# Editing a minibinder against glutathione peroxidase

The target is glutathione peroxidase, from a family of enzymes that reduce peroxides. The site is made almost entirely of loops, with one phenylalanine contributed by a helix. Facing it is a helical minibinder of 83 residues. Every structure and binding outcome here is computed, and none has been checked by experiment.

Target sequence: MKTIYDYTVKDVSGNPVSLEDYKGKVLLIVNTATGCGFTPQYEGLENLYQKYQGEGLEILDFPCNQFGNQAPGSNEEIQQFCQLRYHTTFKTFGKIKVNGEEAAPLYQFLKSQQKGLGKAIKWNFTKFVVDRNGNVVKRFASATPPEKIVDTLIPLLQ

Starting binder: GAYEWLRENYSPEQQEEVIELAQIFRSYLQWQIEQTKDKGIPVDEEFIEKVLKRFVKIQKEYTSEEIIEGLIRFIKRRYLGEQ

Predicted structure:
Amino acid sequence: MKTIYDYTVKDVSGNPVSLEDYKGKVLLIVNTATGCGFTPQYEGLENLYQKYQGEGLEILDFPCNQFGNQAPGSNEEIQQFCQLRYHTTFKTFGKIKVNGEEAAPLYQFLKSQQKGLGKAIKWNFTKFVVDRNGNVVKRFASATPPEKIVDTLIPLLQ
Amino acid sequence: GAYEWLRENYSPEQQEEVIELAQIFRSYLQWQIEQTKDKGIPVDEEFIEKVLKRFVKIQKEYTSEEIIEGLIRFIKRRYLGEQ
Repeated sequence: MKTIYDYTVKDVSGNPVSLEDYKGKVLLIVNTATGCGFTPQYEGLENLYQKYQGEGLEILDFPCNQFGNQAPGSNEEIQQFCQLRYHTTFKTFGKIKVNGEEAAPLYQFLKSQQKGLGKAIKWNFTKFVVDRNGNVVKRFASATPPEKIVDTLIPLLQ
Repeated sequence: GAYEWLRENYSPEQQEEVIELAQIFRSYLQWQIEQTKDKGIPVDEEFIEKVLKRFVKIQKEYTSEEIIEGLIRFIKRRYLGEQ
């Protein structure tokens, strides 16, 4: 049975990162964009990370340019924007594709694990929560602010 | 009332999907208005509902991604002078 630990992604520098490295953590996986109307959510994500990282929360930030071309620039420029503008301390990865034939295998998997609202990622700041065993627990829509995810996180962090 | 066409013609799952599209479209409009000042792009709920209703009914066979792309293209053509 597949979990998110079967997948590898690329960091900002293009180096492979196996998601098995996050085994035992509760994960919040988000596709993001630096030029989106939802960018204030970076603050909410950082607030969650600061509050819950000591209890085993990791936030995996995947910039994506597929929605309105709102994530332009290099991986390094995006990382600098997040760190300087929103003071994020969670991990930002290299840009990723989440829909279409070139969608990253991780995102093909994430979409396959949740149903009800259609499988395609609809916009920037779509969220997936993953338990400590690598199983996808829940998907949250782009408009859902990060603080609304807390009730899902708390039981998983115990 | 607002979105009655949606309640009358679509399943609960389809209704949730269309509501999400409305939220995305509103976010895009708010952002685009900030980028382009004084182009007359509406952002009120009546405008959002009207445009979304047309796209959902006409493009029923399209994915949500394709509908969103169509909404963006419509705004660019109608208000921003693009082809």

At the start, the binder's second helix runs across the site: E20 forms a salt bridge with target K122, I24 and Y28 meet target W123, S27 touches target F38, and W31 lies against target G35 and C36. From the fourth helix, binder I68 and I72 also reach target W123.

Each trial is compared with the working design, the best one up to that point.

## Trial 1: E13Y

Q: Would ordering E13Y be expected to give me a better binder?

A: No, a worse one is predicted. Binder E13, on the second helix, only grazes target G116 and L117. With tyrosine there, the binder cannot be placed reliably, a result that such marginal contacts don't explain. The starting design stays.

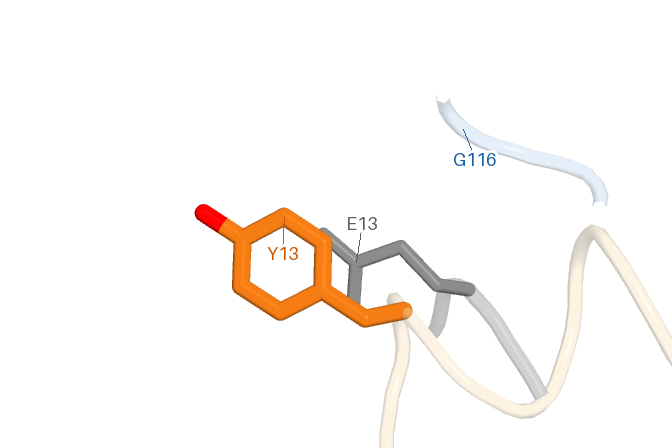
Binder edit E13Y overlaid on the earlier pose near target G116, with the old side chain gray, the new one orange and target residues blue. Only one of the repeated predictions is pictured each time, with dashes for its possible hydrogen bonds; a bond that most other predictions lack is treated as absent in the text.

## Trial 2: E65Q and I72H

Q: Consider E65Q with I72H. Does the pair raise, lower or preserve predicted binding?

A: It lowers it. On the binder's fourth helix, E65 hydrogen-bonds to target N99 and I72 rests against target W123. The variant has no dependable pose. Removing a charge or making a greasy contact polar could each be responsible. Neither edit is kept.

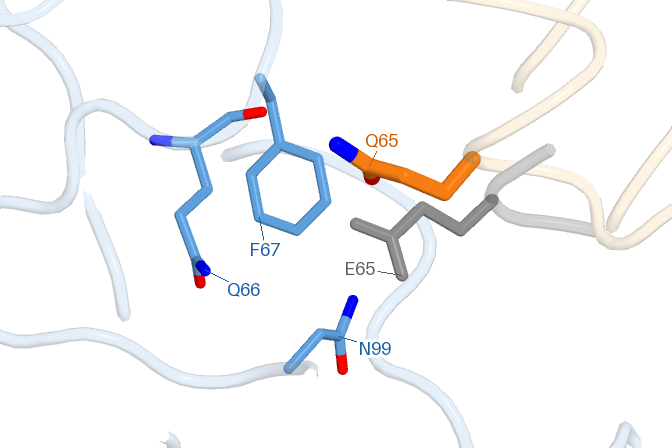
Binder edit E65Q overlaid on the earlier pose, beside target Q66, F67 and N99.

## Trial 3: E20Y

Q: How would you characterise the predicted outcome of E20Y?

A: Impaired binding. Binder E20 touches target A141 and pairs with the positive charge of target K122. Neutral tyrosine cannot form that salt bridge, which may be why the variant finds no convincing placement. E20 stays.

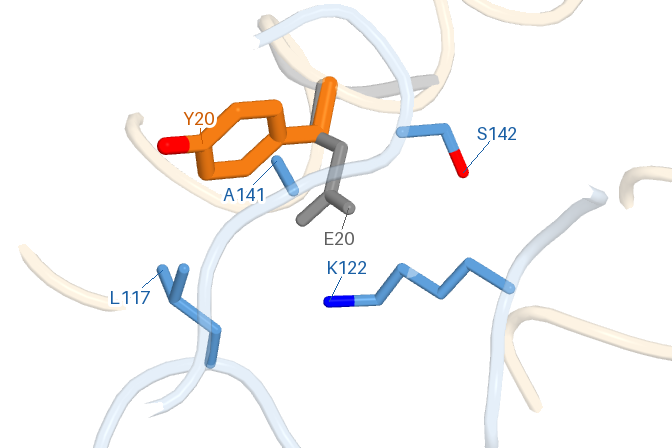
Binder edit E20Y overlaid on the earlier pose, among target L117, K122, A141 and S142.

## Trial 4: I24F and E65Q

Q: Would the I24F and E65Q variant be expected to bind better or worse than the working design?

A: Worse. Binder I24 nestles against target K122 and W123, where a phenyl ring may be too bulky. But E65Q also alters the hydrogen-bond partner of target N99, and the pose is too uncertain to separate the two effects. Both are dropped.

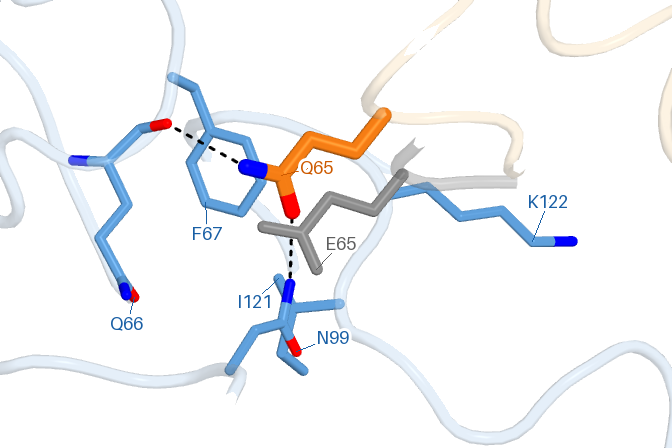
Binder edit E65Q with target Q66, F67, N99, I121 and K122.

## Trial 5: E20A and I68V

Q: In what direction, if any, would E20A with I68V move predicted binding?

A: Downward. Alanine gives up the salt bridge to target K122, while valine trims a carbon from binder I68, which touches target K122 and W123. No trustworthy pose emerges, perhaps because both edits take support from the same patch. Neither is kept.

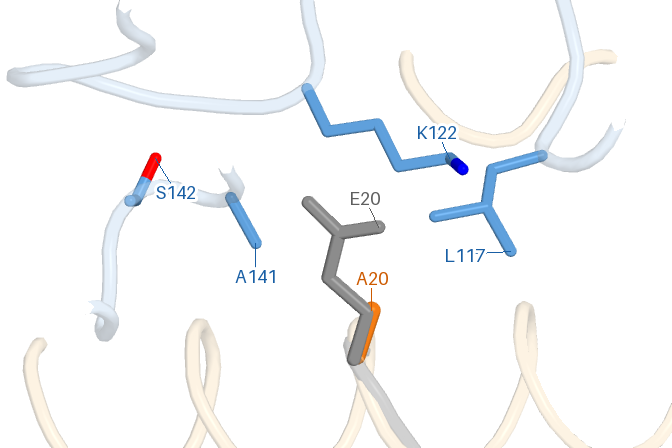
Binder edit E20A overlaid on the earlier pose, near target L117, K122, A141 and S142.

## Trial 6: E17P and I68A

Q: Do E17P and I68A together favour or disfavour modelled binding?

A: They disfavour it. Binder E17 only brushes target L117 and K122, but proline there could disturb the second helix. Alanine removes most of the side chain that binder I68 sets against target K122 and W123. Either might leave the placement as uncertain as it is, and both are discarded.

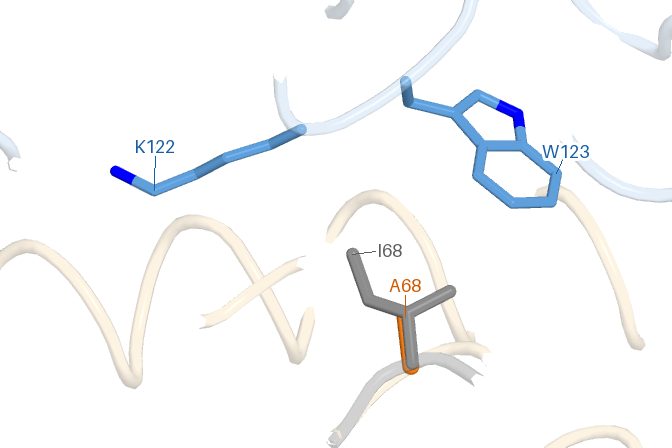
Binder edit I68A overlaid on the earlier pose, beside target K122 and W123.

## Trial 7: Y28E and K60R

Q: Would ordering Y28E with K60R give me a better binder?

A: Yes, a better one is predicted. Binder Y28 simply leans on target W123. Glutamate keeps that contact and adds hydrogen bonds to target Q70, W123 and the backbone of G37, suggesting that this spot suits a hydrogen-bond acceptor. Elsewhere, binder S64 gains a bond to the backbone of target K122, while the E20 salt bridge disappears.

Binder position 60, on the third helix, has no lasting target contact as lysine or arginine. Y28E is thus the likelier cause, though it is not isolated. Both edits enter the working design.

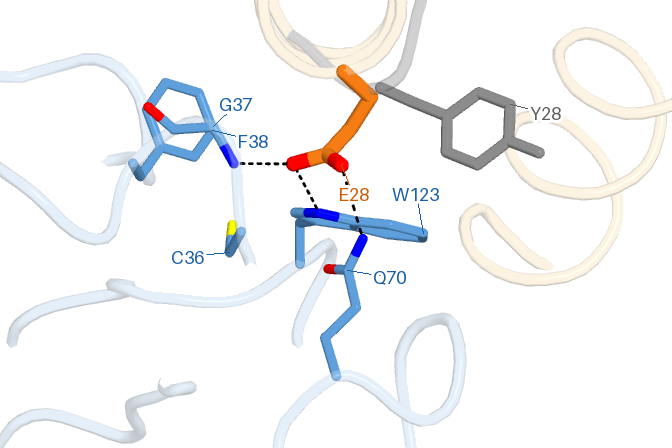
Binder edit Y28E among target C36, G37, F38, Q70 and W123.

## Trial 8: E20S and I68V

Q: Consider E20S with I68V. What happens to predicted binding?

A: It drops sharply. Binder E20 still touches target K122 and A141, even without its salt bridge, and I68 still meets target W123. Shortening both leaves no reliable pose, so their reach may matter. The working design is unchanged.

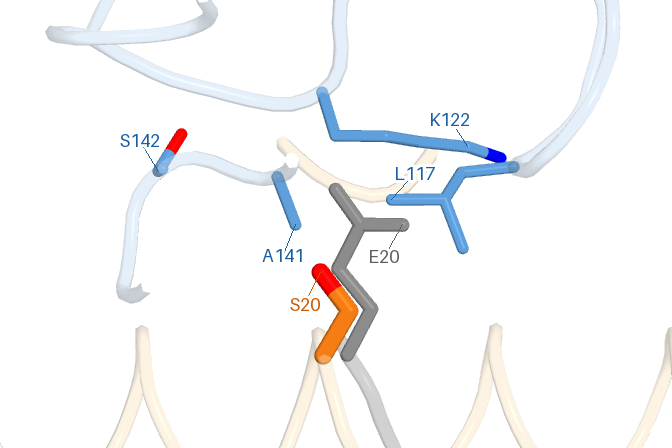
Binder edit E20S with target L117, K122, A141 and S142.

## Trial 9: E28Y and E49D

Q: What is the computed outcome of E28Y with E49D?

A: Impaired binding. The restored tyrosine holds no consistent contact, and glutamate's hydrogen bonds to target G37, Q70 and W123 vanish. The binder's E20 salt bridge returns without making up the loss. Position 49, on the third helix, stays off the target either way, so this strengthens the case for E28. Neither edit is kept.

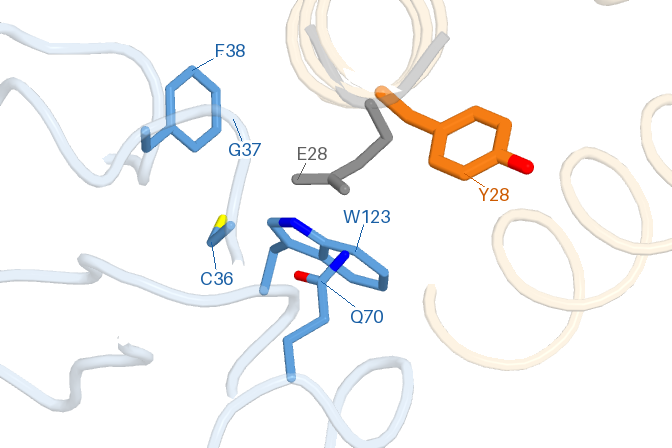
Binder edit E28Y near target C36, G37, F38, Q70 and W123.

## Trial 10: W31H

Q: Would W31H be expected to bind better or worse than the working design?

A: Far better. Binder W31 lies over target G35, C36 and G37. The smaller histidine still touches G37 and hydrogen-bonds to the backbone of G35. Glycines leave their backbone accessible, which plausibly suits a compact polar ring.

The pose also shifts. Binder L21 now meets target K122, I24 reaches target S142, and F55 joins target W123. Binder E28 gives up its bonds to target G37 and W123, and S64 its bond to target K122. The gain may owe as much to this reseating as to the new bond. W31H is carried forward.

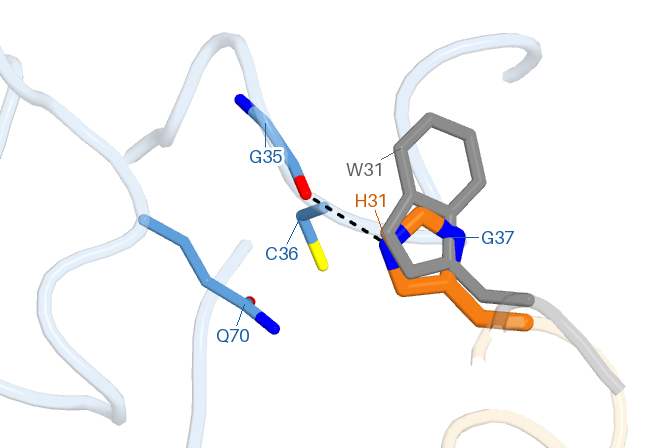
Binder edit W31H beside target G35, C36, G37 and Q70.

## Trial 11: S27V and Y62L

Q: Which way, if any, would S27V with Y62L move predicted binding?

A: Upward. Binder S27 touches target F38, and valine extends that contact to target G37, offering a small nonpolar surface beside the aromatic ring. On the third helix, leucine keeps tyrosine's contact with target N99 and adds target A120. Binder H31 also picks up target C36, while E17 and E20 lose packing against target K122. Either edit could be responsible, and both are adopted.

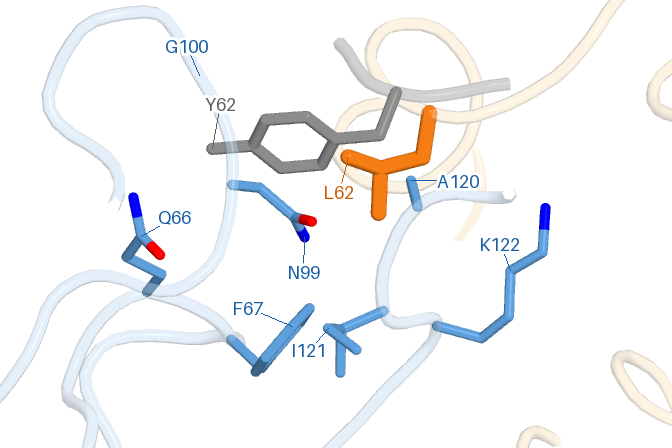
Binder edit Y62L with target Q66, F67, N99, G100, A120, I121 and K122.

## Trial 12: E28P

Q: Does E28P favour or disfavour modelled binding?

A: It strongly disfavours it. Binder E28 hydrogen-bonds to target Q70 and rests on target W123. Proline cannot make that side-chain bond and tends to kink a helix, either of which could explain why no credible pose is found. E28 stays.

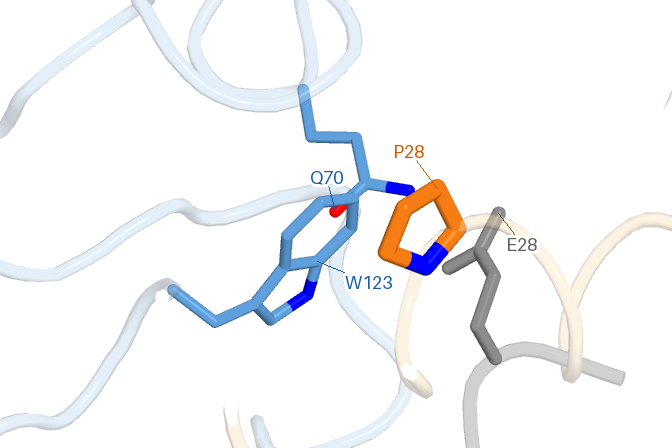
Binder edit E28P overlaid on the earlier pose, near target Q70 and W123.

## Trial 13: R54N

Q: Would ordering R54N give me a better binder?

A: No, an equivalent one is predicted. Neither arginine nor asparagine at this third-helix position engages the target consistently. Binder E13 gains a bond to the backbone of target L117, and E17 touches target K122, without apparent benefit. R54 is retained.

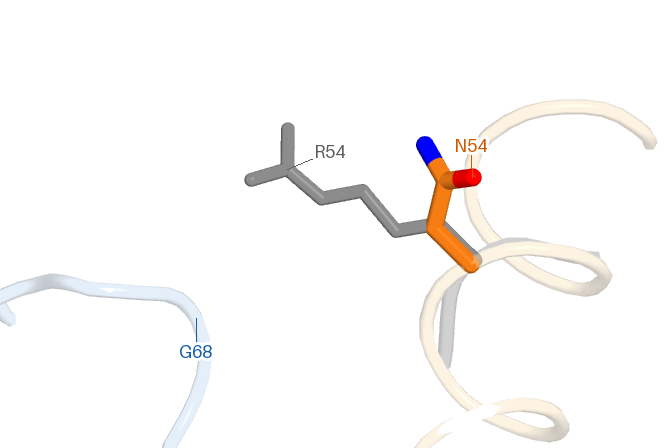
Binder edit R54N near target G68.

## Trial 14: F55K and L62M

Q: Consider F55K with L62M. Do they raise, lower or preserve predicted binding?

A: They lower it. Lysine at binder position 55 still touches target W123, but a flexible, charged chain may cover the indole less well than a phenyl ring. Methionine at 62 keeps target A120 and trades target N99 for F67. Binder E28 regains its bond to target G37, to no net advantage. The blame cannot be divided, and both edits are dropped.

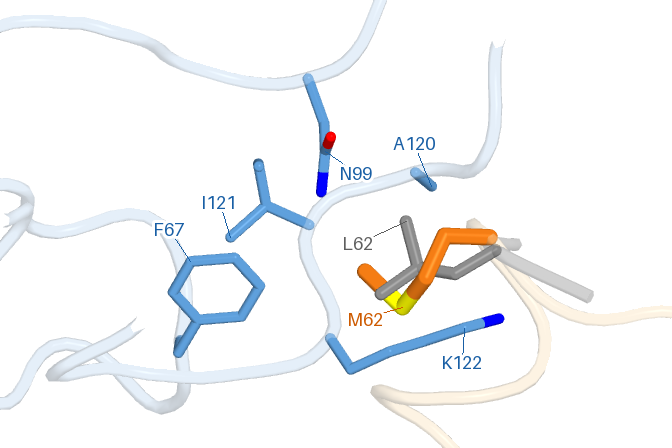
Binder edit L62M among target F67, N99, A120, I121 and K122.

## Trial 15: T63E

Q: How would you characterise the predicted outcome of T63E?

A: Essentially unchanged binding. Binder T63 sits in a loop and skims target K122. Glutamate forms a salt bridge with that lysine, but exposed charge pairs often earn little because water already satisfies both partners, and that may apply here. T63 stays.

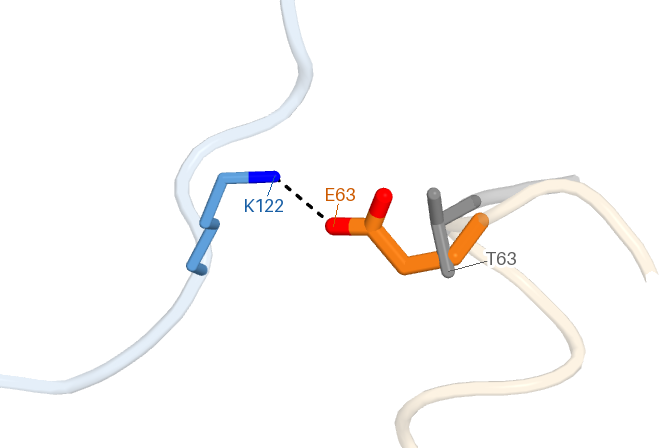
Binder edit T63E beside target K122.

## Trial 16: I58Y

Q: Would I58Y be expected to bind better or worse than the working design?

A: Far worse. Binder I58, on the third helix, presses against target W123, whereas tyrosine keeps no stable contact. The pose shifts, separating binder F55 from target W123, L21 from target K122 and I24 from target S142. Binder E28 recovers its bonds to target G37 and W123, but these do not compensate. The larger ring probably does not fit, and I58 stays.

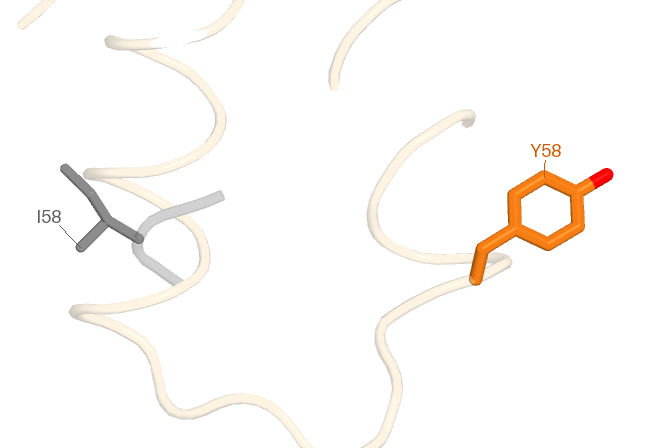
Binder edit I58Y, with the old binder overlaid on the new pose and no target residue close enough to draw.

## Trial 17: V27L

Q: In what direction, if any, would V27L move predicted binding?

A: Steeply downward. Binder V27 fits against target G37 and F38. Leucine keeps F38 but exchanges G37 for target A143, while binder Q23 loses target A143 and H31 loses target C36. The longer side chain seems to unsettle its neighbours along the helix. V27 stays.

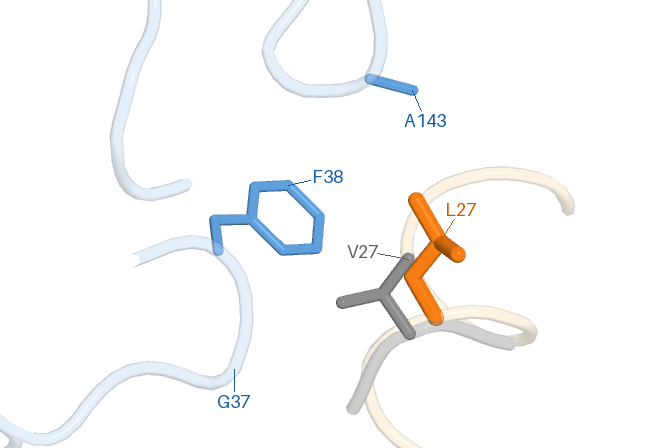
Binder edit V27L with target G37, F38 and A143.

## The final design

The best design comes from trial 11 and carries S27V, Y28E, W31H, K60R and Y62L. It is predicted to bind far better than the start, with a confidently modelled interface formed by its second and third helices.

Final binder: GAYEWLRENYSPEQQEEVIELAQIFRVELQHQIEQTKDKGIPVDEEFIEKVLKRFVKIQRELTSEEIIEGLIRFIKRRYLGEQ

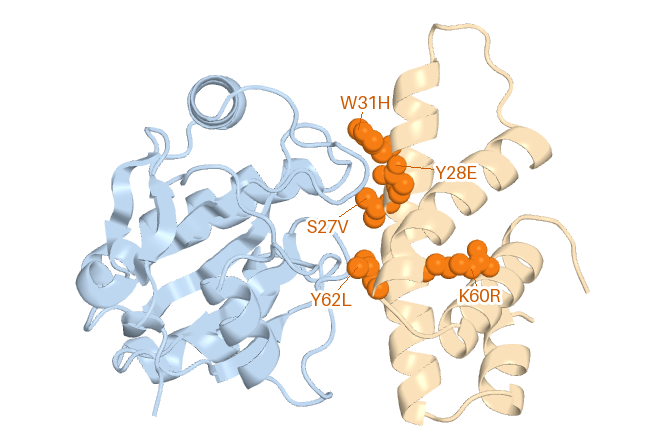
The final complex, with the target pale blue, the binder pale orange and side chains that differ from the start as orange spheres.

## What this target wants

The predictions favour nonpolar packing around target W123, supplied by binder I24, F55 and I58. Binder L62 extends the interface to target N99 and A120.

By target G35 to F38, they favour compact side chains: histidine at binder position 31, bonding to the G35 backbone, and valine at 27, against G37 and F38. Position 28 does best as glutamate, which hydrogen-bonds to target Q70.

In the final model, target K122 has a salt bridge from binder E17, packing from L21 and I24, and a backbone hydrogen bond from Q59. Another acid at binder position 63 brings no predicted gain. Binder E20, against target A141, is worth keeping, since every variant replacing it fares worse, though most carry a second edit.

The predictions argue against leucine at 27, tyrosine at 58 and proline at 28, and more tentatively against lysine at 55 or shortening I68. Above all, they seem to reward how well the binder seats as a whole over any extra hydrogen bond or salt bridge.